Target, a YopX protein domain-containing protein from the Parcubacteria group: MKTIRTKSTKKGRDVSIVGEPINFRGIIYAPVNEQGVIFLFSKVHDDLGIKIEGIQQAYPDARGRRFNGRGWVEERIEFEYKASDFQTHGHDIEKCDIIVCWINDWQDCPIEVIELKNIIKEISK

Starting antibody Fv, with heavy (H:) and light (L:) chains each numbered sequentially: VH: EVQLVESGGGLVQPGGSLRLSCAASGFTFSIYYMTWVRQAPGKGLEWVSVINPGGNTYYADSVKGRFTISRHNSKNTLFLQMNSLRAEDTAVYYCARLHFKGYFDVWGQGTTVTVSS VL: DIQMTQSPSSLSASVGDRVTITCRASQSIDDFLNWYQQKPGKAPKLLIFAASSLDTGAPSRFSGSGSGTDFTLTISSLQPEDFATYYCQQNSRNTPITFGQGTKLEIK

All structures and outcomes here come from computation, and none has been measured by experiment.

## Step 1: H:K101R

H:Lys101, in CDR-H3, sits at the edge of contact with the target's Asp46, Asp47, Gly49 and Trp72 (target residues carry no prefix). With H:K101R, the design is predicted to bind worse than the start, which remains the baseline. No reliable pose emerges, so contacts cannot explain why this charge-preserving edit costs anything.

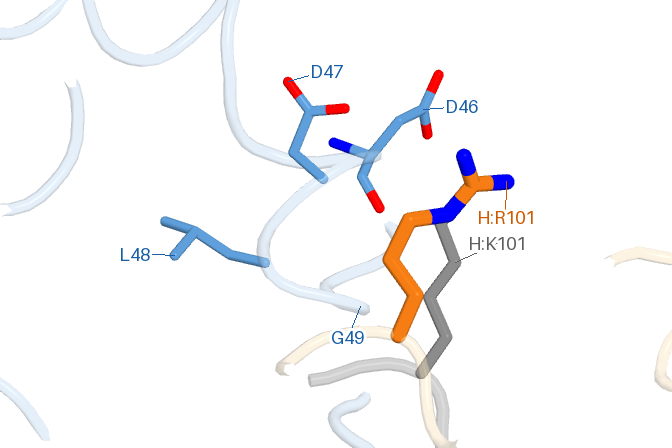
H:K101R near Asp46, Asp47, Leu48 and Gly49, with the old side chain gray, the new one orange and target residues blue. Only one of the repeated predictions is pictured each time, with dashes for its possible hydrogen bonds; the text goes by what most predictions agree on, which may be fewer bonds.

## Step 2: H:T28S/H:Y32R/H:F100S

H:Thr28 and H:Tyr32, in CDR-H1, both hydrogen-bond to Glu122, while H:Phe100 in CDR-H3 rests against Leu48. The triple edit scores below the baseline and is dropped. Its placement on the target is uncertain. Serine probably cannot replace a phenyl ring against leucine, but any of the three edits could contribute.

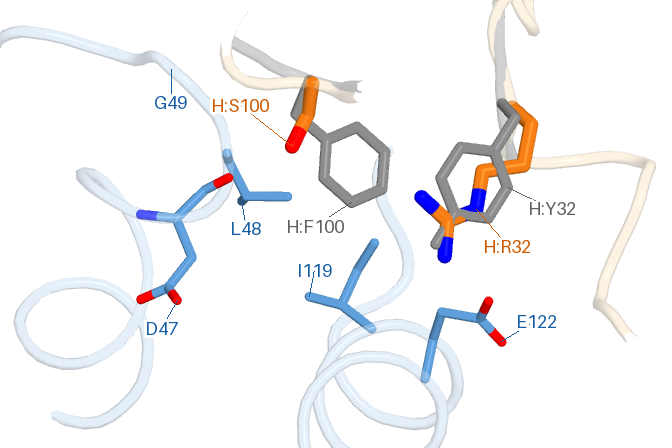
H:F100S and H:Y32R overlaid on the baseline pose, with Asp47, Leu48, Gly49, Ile119 and Glu122.

## Step 3: H:P53K/H:Y58D

Two charges enter CDR-H2, where H:Pro53 grazes Glu112 and H:Tyr58 lies against Arg70. Predicted binding is far worse, and neither edit is kept. Each new charge is opposite to that of its target neighbour, yet the model finds no dependable pose. Losing the tyrosine's broad surface may outweigh any attraction, though the edits are not separated.

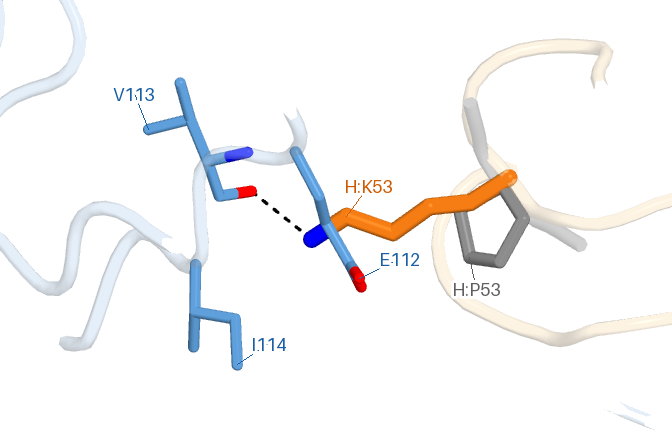
H:P53K beside Glu112, Val113 and Ile114.

## Step 4: H:Y32R

Taken alone, H:Y32R replaces a ring that both leans on and hydrogen-bonds to Glu122, a helix residue. The variant scores below the baseline, so tyrosine stays. Arginine hardly reaches Glu122, and H:Thr28 loses its backbone hydrogen bond to that residue, although H:Asn52 gains a bond to the Asn68 backbone. A flexible cation seems to hold this region less well than the rigid phenol.

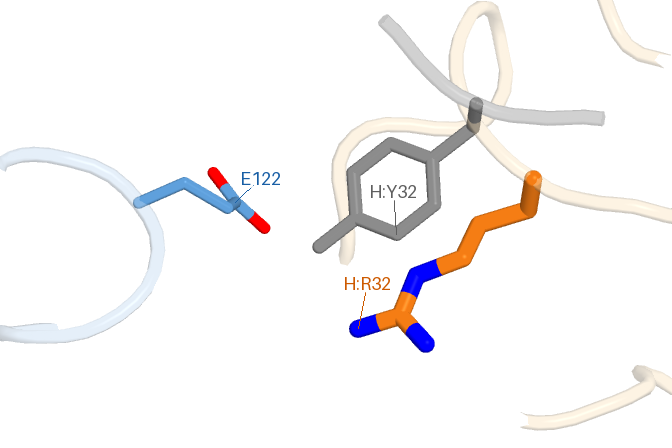
H:Y32R with the target's Glu122.

## Step 5: H:K101R/L:N94S

The arginine edit near Asp46 and Asp47 is paired with a change at L:Asn94, a CDR-L3 residue that hydrogen-bonds to Arg70 and contacts Val73. This pair is predicted to bind far worse and is discarded. There is no trustworthy pose to inspect. The drop exceeds that for H:K101R alone, suggesting that the shorter serine adds a cost, perhaps by falling short of Arg70.

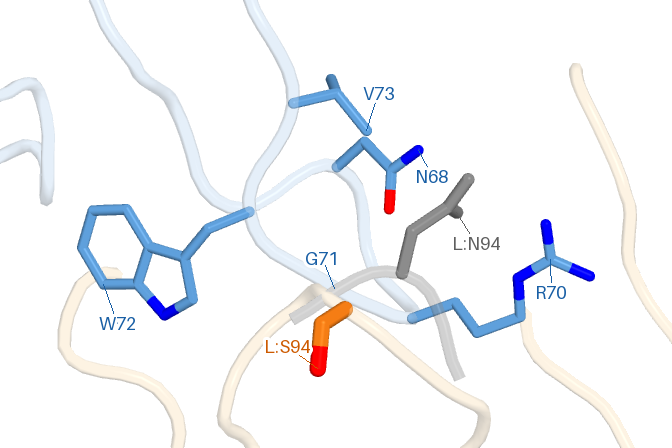
L:N94S superimposed on the baseline pose, near Asn68, Arg70, Trp72 and Val73.

## Step 6: H:P53G/L:P96D

Two prolines are replaced: H:Pro53, in marginal contact with Glu112, and L:Pro96 in CDR-L3, which just brushes Arg70. The result scores above the baseline and takes its place. Glycine and aspartate touch those same neighbours only faintly, so the contacts do not explain the gain. Freer loop backbones or a negative charge near Arg70 might help, but neither edit can be credited alone.

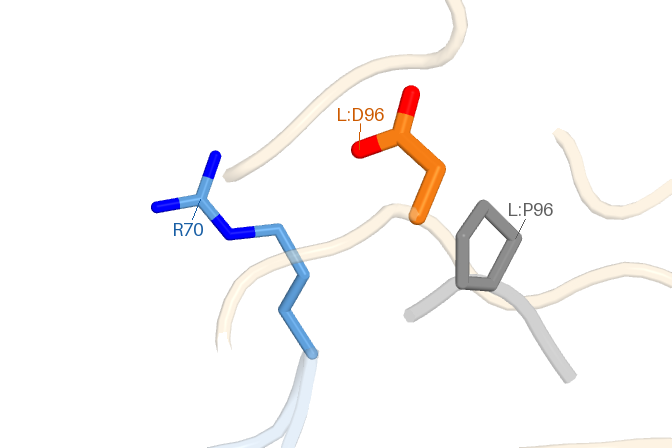
L:P96D next to Arg70.

## Step 7: H:T28N/H:V50H/L:F32V

H:Thr28 hydrogen-bonds to Glu122 through backbone and side chain, H:Val50 in CDR-H2 fits against Gly69, and L:Phe32 in CDR-L1 meets Trp72. Changing all three puts the design far below the baseline, which is retained. The complex is not modelled with confidence. Histidine could crowd the Gly69 loop, and valine could leave Trp72 poorly covered, but these remain guesses.

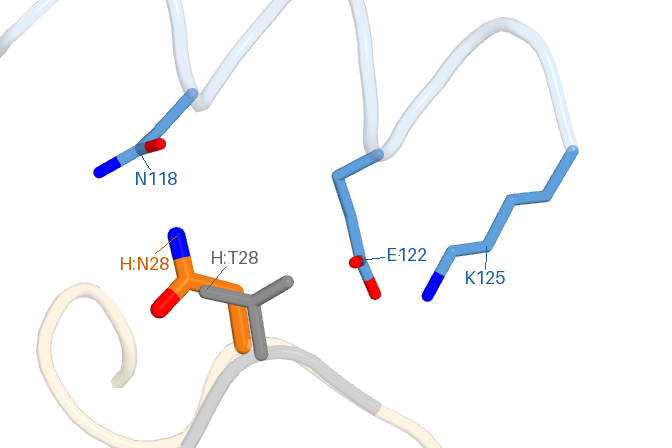
H:T28N laid over the baseline pose, with Asn118, Glu122 and Lys125.

## Step 8: H:G53T/L:I97F

Both edits add bulk where contact is light: H:Gly53 is near Glu112, and L:Ile97 in CDR-L3 skims Phe67, Gly69 and Arg70. The variant is predicted to bind far worse and is set aside. It has no well-defined pose, and this step alone cannot show which larger side chain is responsible.

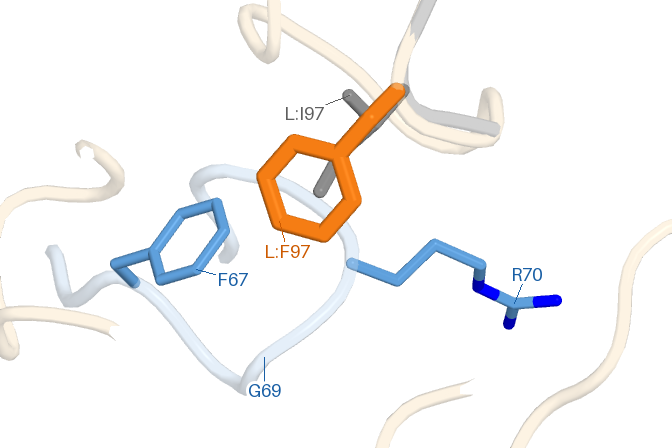
L:I97F placed on the baseline pose beside Phe67, Gly69 and Arg70.

## Step 9: H:G53T

Now only H:Gly53, with its faint contact to Glu112, becomes threonine. The design scores below the baseline, and the edit is not adopted. Threonine finds no consistent partner. H:Ile31 loses its contacts with Ile119 and Glu122, and H:Tyr32 its hydrogen bond to Glu122, while H:Tyr33 gains a bond to the Phe67 backbone and L:Phe32 meets Lys51. In this background, the binder appears to shift at the expense of CDR-H1's hold on the helix.

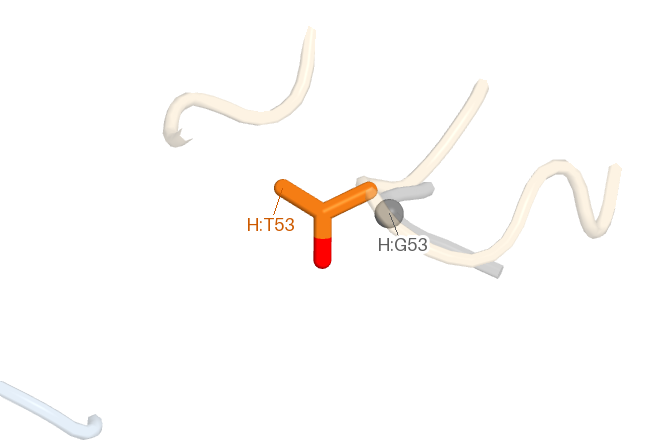
H:G53T with the old binder laid onto the new pose and no target residue near enough to draw.

## Step 10: L:I97F

The other half of step 8 puts a ring in place of L:Ile97, which lightly touches Phe67, Gly69 and Arg70. On its own, it is predicted to bind far worse, so isoleucine stays. No credible pose results. The space beside this target loop may be too tight for phenylalanine, and this edit could account for much of the loss in step 8.

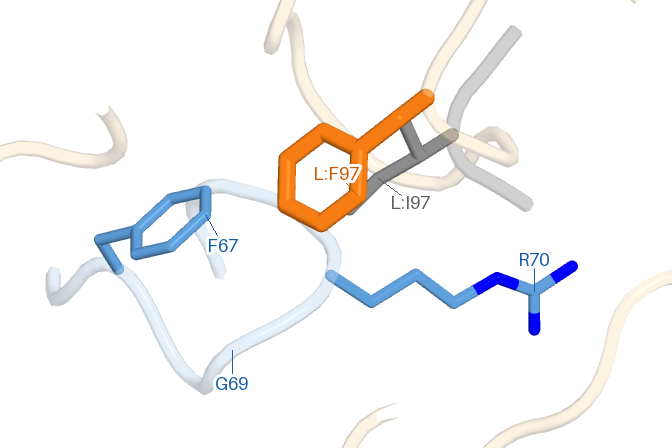
L:I97F with Phe67, Gly69 and Arg70.

## Step 11: H:K101R

In the present baseline H:Lys101 rests against Gly49, and arginine is tried there again. It scores below the baseline and is not kept. Arginine retains the Gly49 contact and adds both a salt bridge to Asp46 and a hydrogen bond to its backbone. These contacts do not explain the loss; the cost of desolvating and ordering the side chain might offset them.

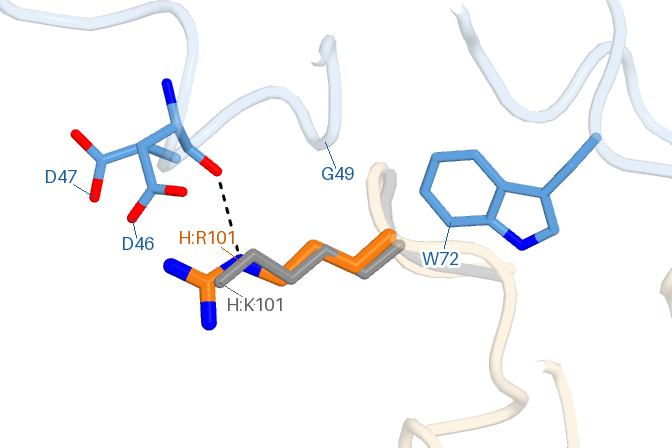
H:K101R among Asp46, Asp47, Gly49 and Trp72.

## Step 12: H:G54A/L:F32H/L:T95P

H:Gly54 is only loosely in touch with Glu112, as is L:Thr95 with Arg70, while L:Phe32 lies against Trp72. Together the edits are predicted to bind better, and all three enter the baseline. L:His32 keeps the ring contact with Trp72 and adds a hydrogen bond to it. The L:Pro95 backbone bonds to Arg70, and H:Ala54 still only grazes Glu112. A polar ring may suit Trp72, and proline may steady CDR-L3, but their shares are unknown.

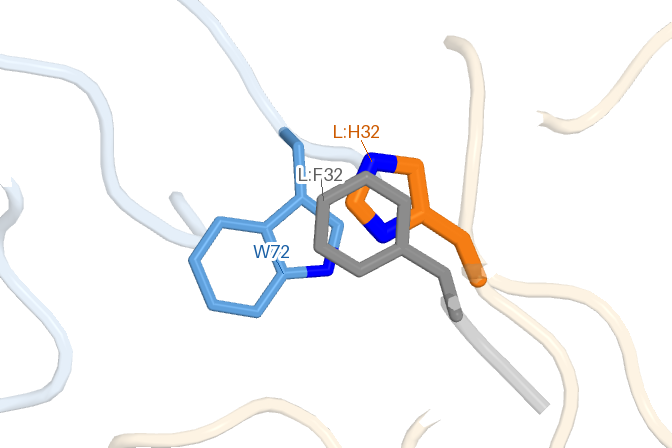
L:F32H against Trp72.

## Step 13: H:Y58G/H:L98D/H:F100D

Three large side chains are exchanged: H:Tyr58 on Arg70, H:Leu98 of CDR-H3 on Phe67 and Gly69, and H:Phe100 on Leu48. The design falls far below the baseline and is dropped. Its binding mode is unresolved. A likely reason is that glycine removes packing surface while the aspartates bring charges, which are costly to bury, up to nonpolar target residues.

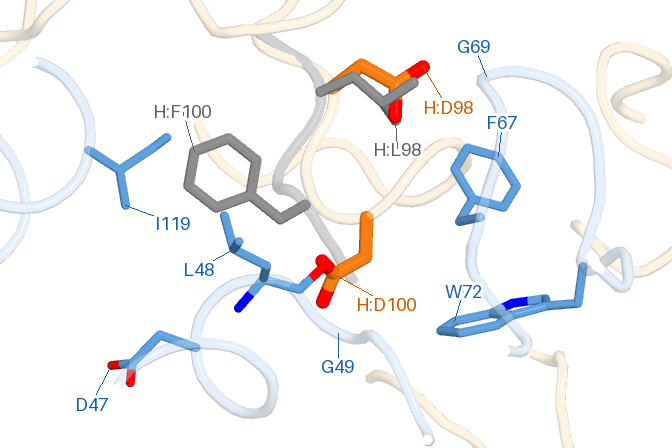
H:F100D and H:L98D overlaid on the baseline pose, with target residues including Leu48, Phe67, Gly69 and Trp72.

## Step 14: H:Y32R

H:Tyr32 still contacts and hydrogen-bonds to Glu122 when H:Y32R is tried on the updated baseline. Predicted binding is worse, and tyrosine is retained. This time arginine forms a salt bridge with Glu122. Others appear between H:Lys101 and Asp46 and between L:Asp96 and Arg70, while L:Pro95 loses its backbone bond to Arg70. The added charge pairs apparently do not make up for the ring's fit.

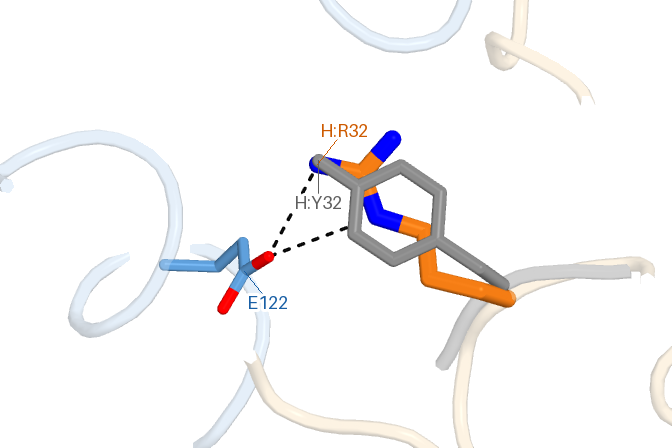
H:Y32R beside Glu122.

## Step 15: H:G53T

H:Gly53, now next to H:Ala54, has no stable target contact when it is again changed to threonine. The variant scores above the baseline and replaces it. H:Thr53 hydrogen-bonds to Glu112, H:Asn52 settles against the same residue, and H:Lys101 meets Asp47. The H:Ile31 contact with Ile119 and the L:Pro95 bond to Arg70 are lost. Only the step 12 edits distinguish this from step 9, so they probably position the loop where the hydroxyl can reach the carboxylate.

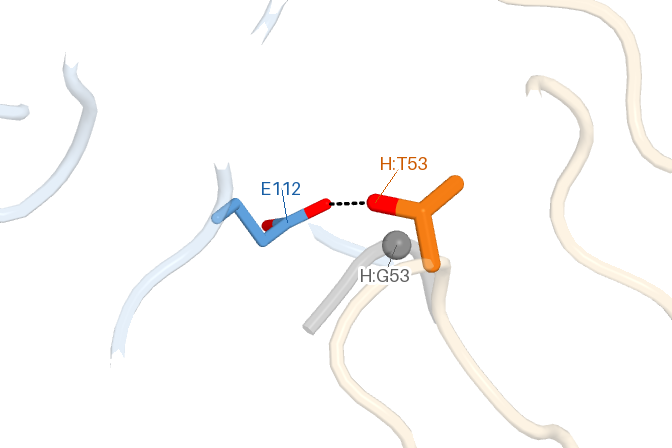
H:G53T with Glu112.

## Step 16: H:Y32W

A larger aromatic replaces H:Tyr32, the ring that lies on Glu122 and hydrogen-bonds to it. The design is predicted to bind far worse, leaving the baseline unchanged. Tryptophan preserves both interactions, but H:Tyr33 loses its hydrogen bond and packing with Glu112, and H:Asn52 loses its packing there too. They engage Phe67 and the Asn68 backbone, respectively. The bulkier ring seems to fit only by displacing the binder from Glu112.

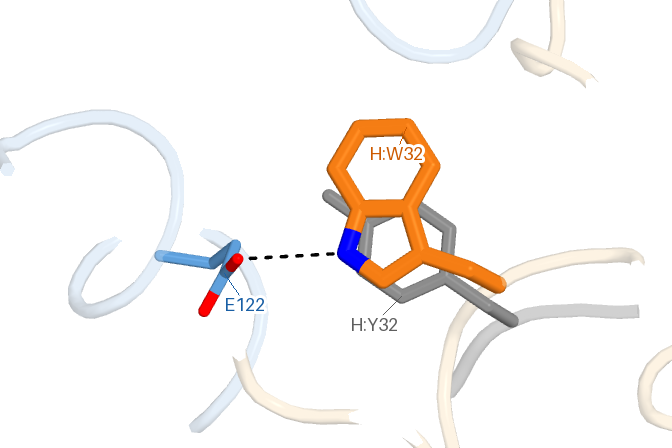
H:Y32W next to Glu122.

## The resulting design

The best design is the one from step 15, carrying H:P53T/H:G54A/L:F32H/L:T95P/L:P96D. It is predicted to bind far better than the start, and its interface is modelled with confidence.

Final sequence: VH: EVQLVESGGGLVQPGGSLRLSCAASGFTFSIYYMTWVRQAPGKGLEWVSVINTAGNTYYADSVKGRFTISRHNSKNTLFLQMNSLRAEDTAVYYCARLHFKGYFDVWGQGTTVTVSS VL: DIQMTQSPSSLSASVGDRVTITCRASQSIDDHLNWYQQKPGKAPKLLIFAASSLDTGAPSRFSGSGSGTDFTLTISSLQPEDFATYYCQQNSRNPDITFGQGTKLEIK

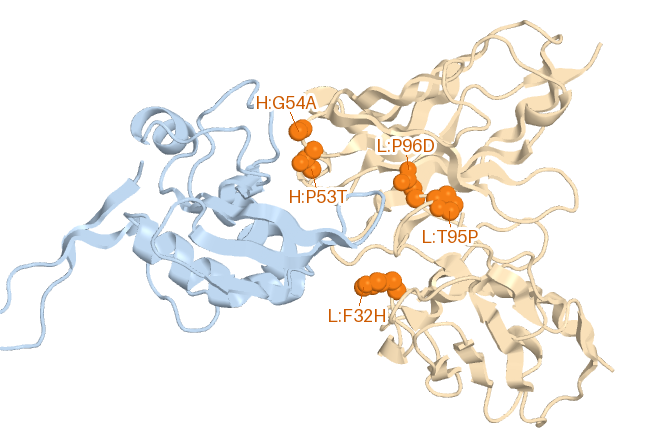
The whole final complex, with the target pale blue, the binder pale orange and side chains that differ from the start as orange spheres.

## What the target wants from a binder

The predictions favor nonpolar and aromatic packing on Leu48 and the stretch from Phe67 to Trp72. H:Phe100 covers Leu48, H:Leu98 and L:Ile97 meet Phe67, H:Val50 sits on Gly69, and H:Tyr58 lies along Arg70. Trp72 also takes hydrogen bonds, from L:His32, L:Asn91 and the L:Ser92 backbone, though the histidine's benefit is seen only alongside other edits.

At the two glutamates, the predictions favor neutral hydrogen-bond donors that fit closely. Glu122 is held by H:Thr28 and H:Tyr32, with packing from H:Ile31. Glu112 bonds to H:Tyr33 and H:Thr53, with H:Asn52 and H:Ala54 alongside, and that threonine helps only once H:G54A/L:F32H/L:T95P is present.

Single edits argue against arginine or tryptophan in place of H:Tyr32, arginine for H:Lys101 and phenylalanine for L:Ile97. Combined edits suggest avoiding small or charged replacements for the large packing residues. An extra salt bridge does not by itself mean better predicted binding here, and the favored design holds Glu112 and Glu122 at the same time.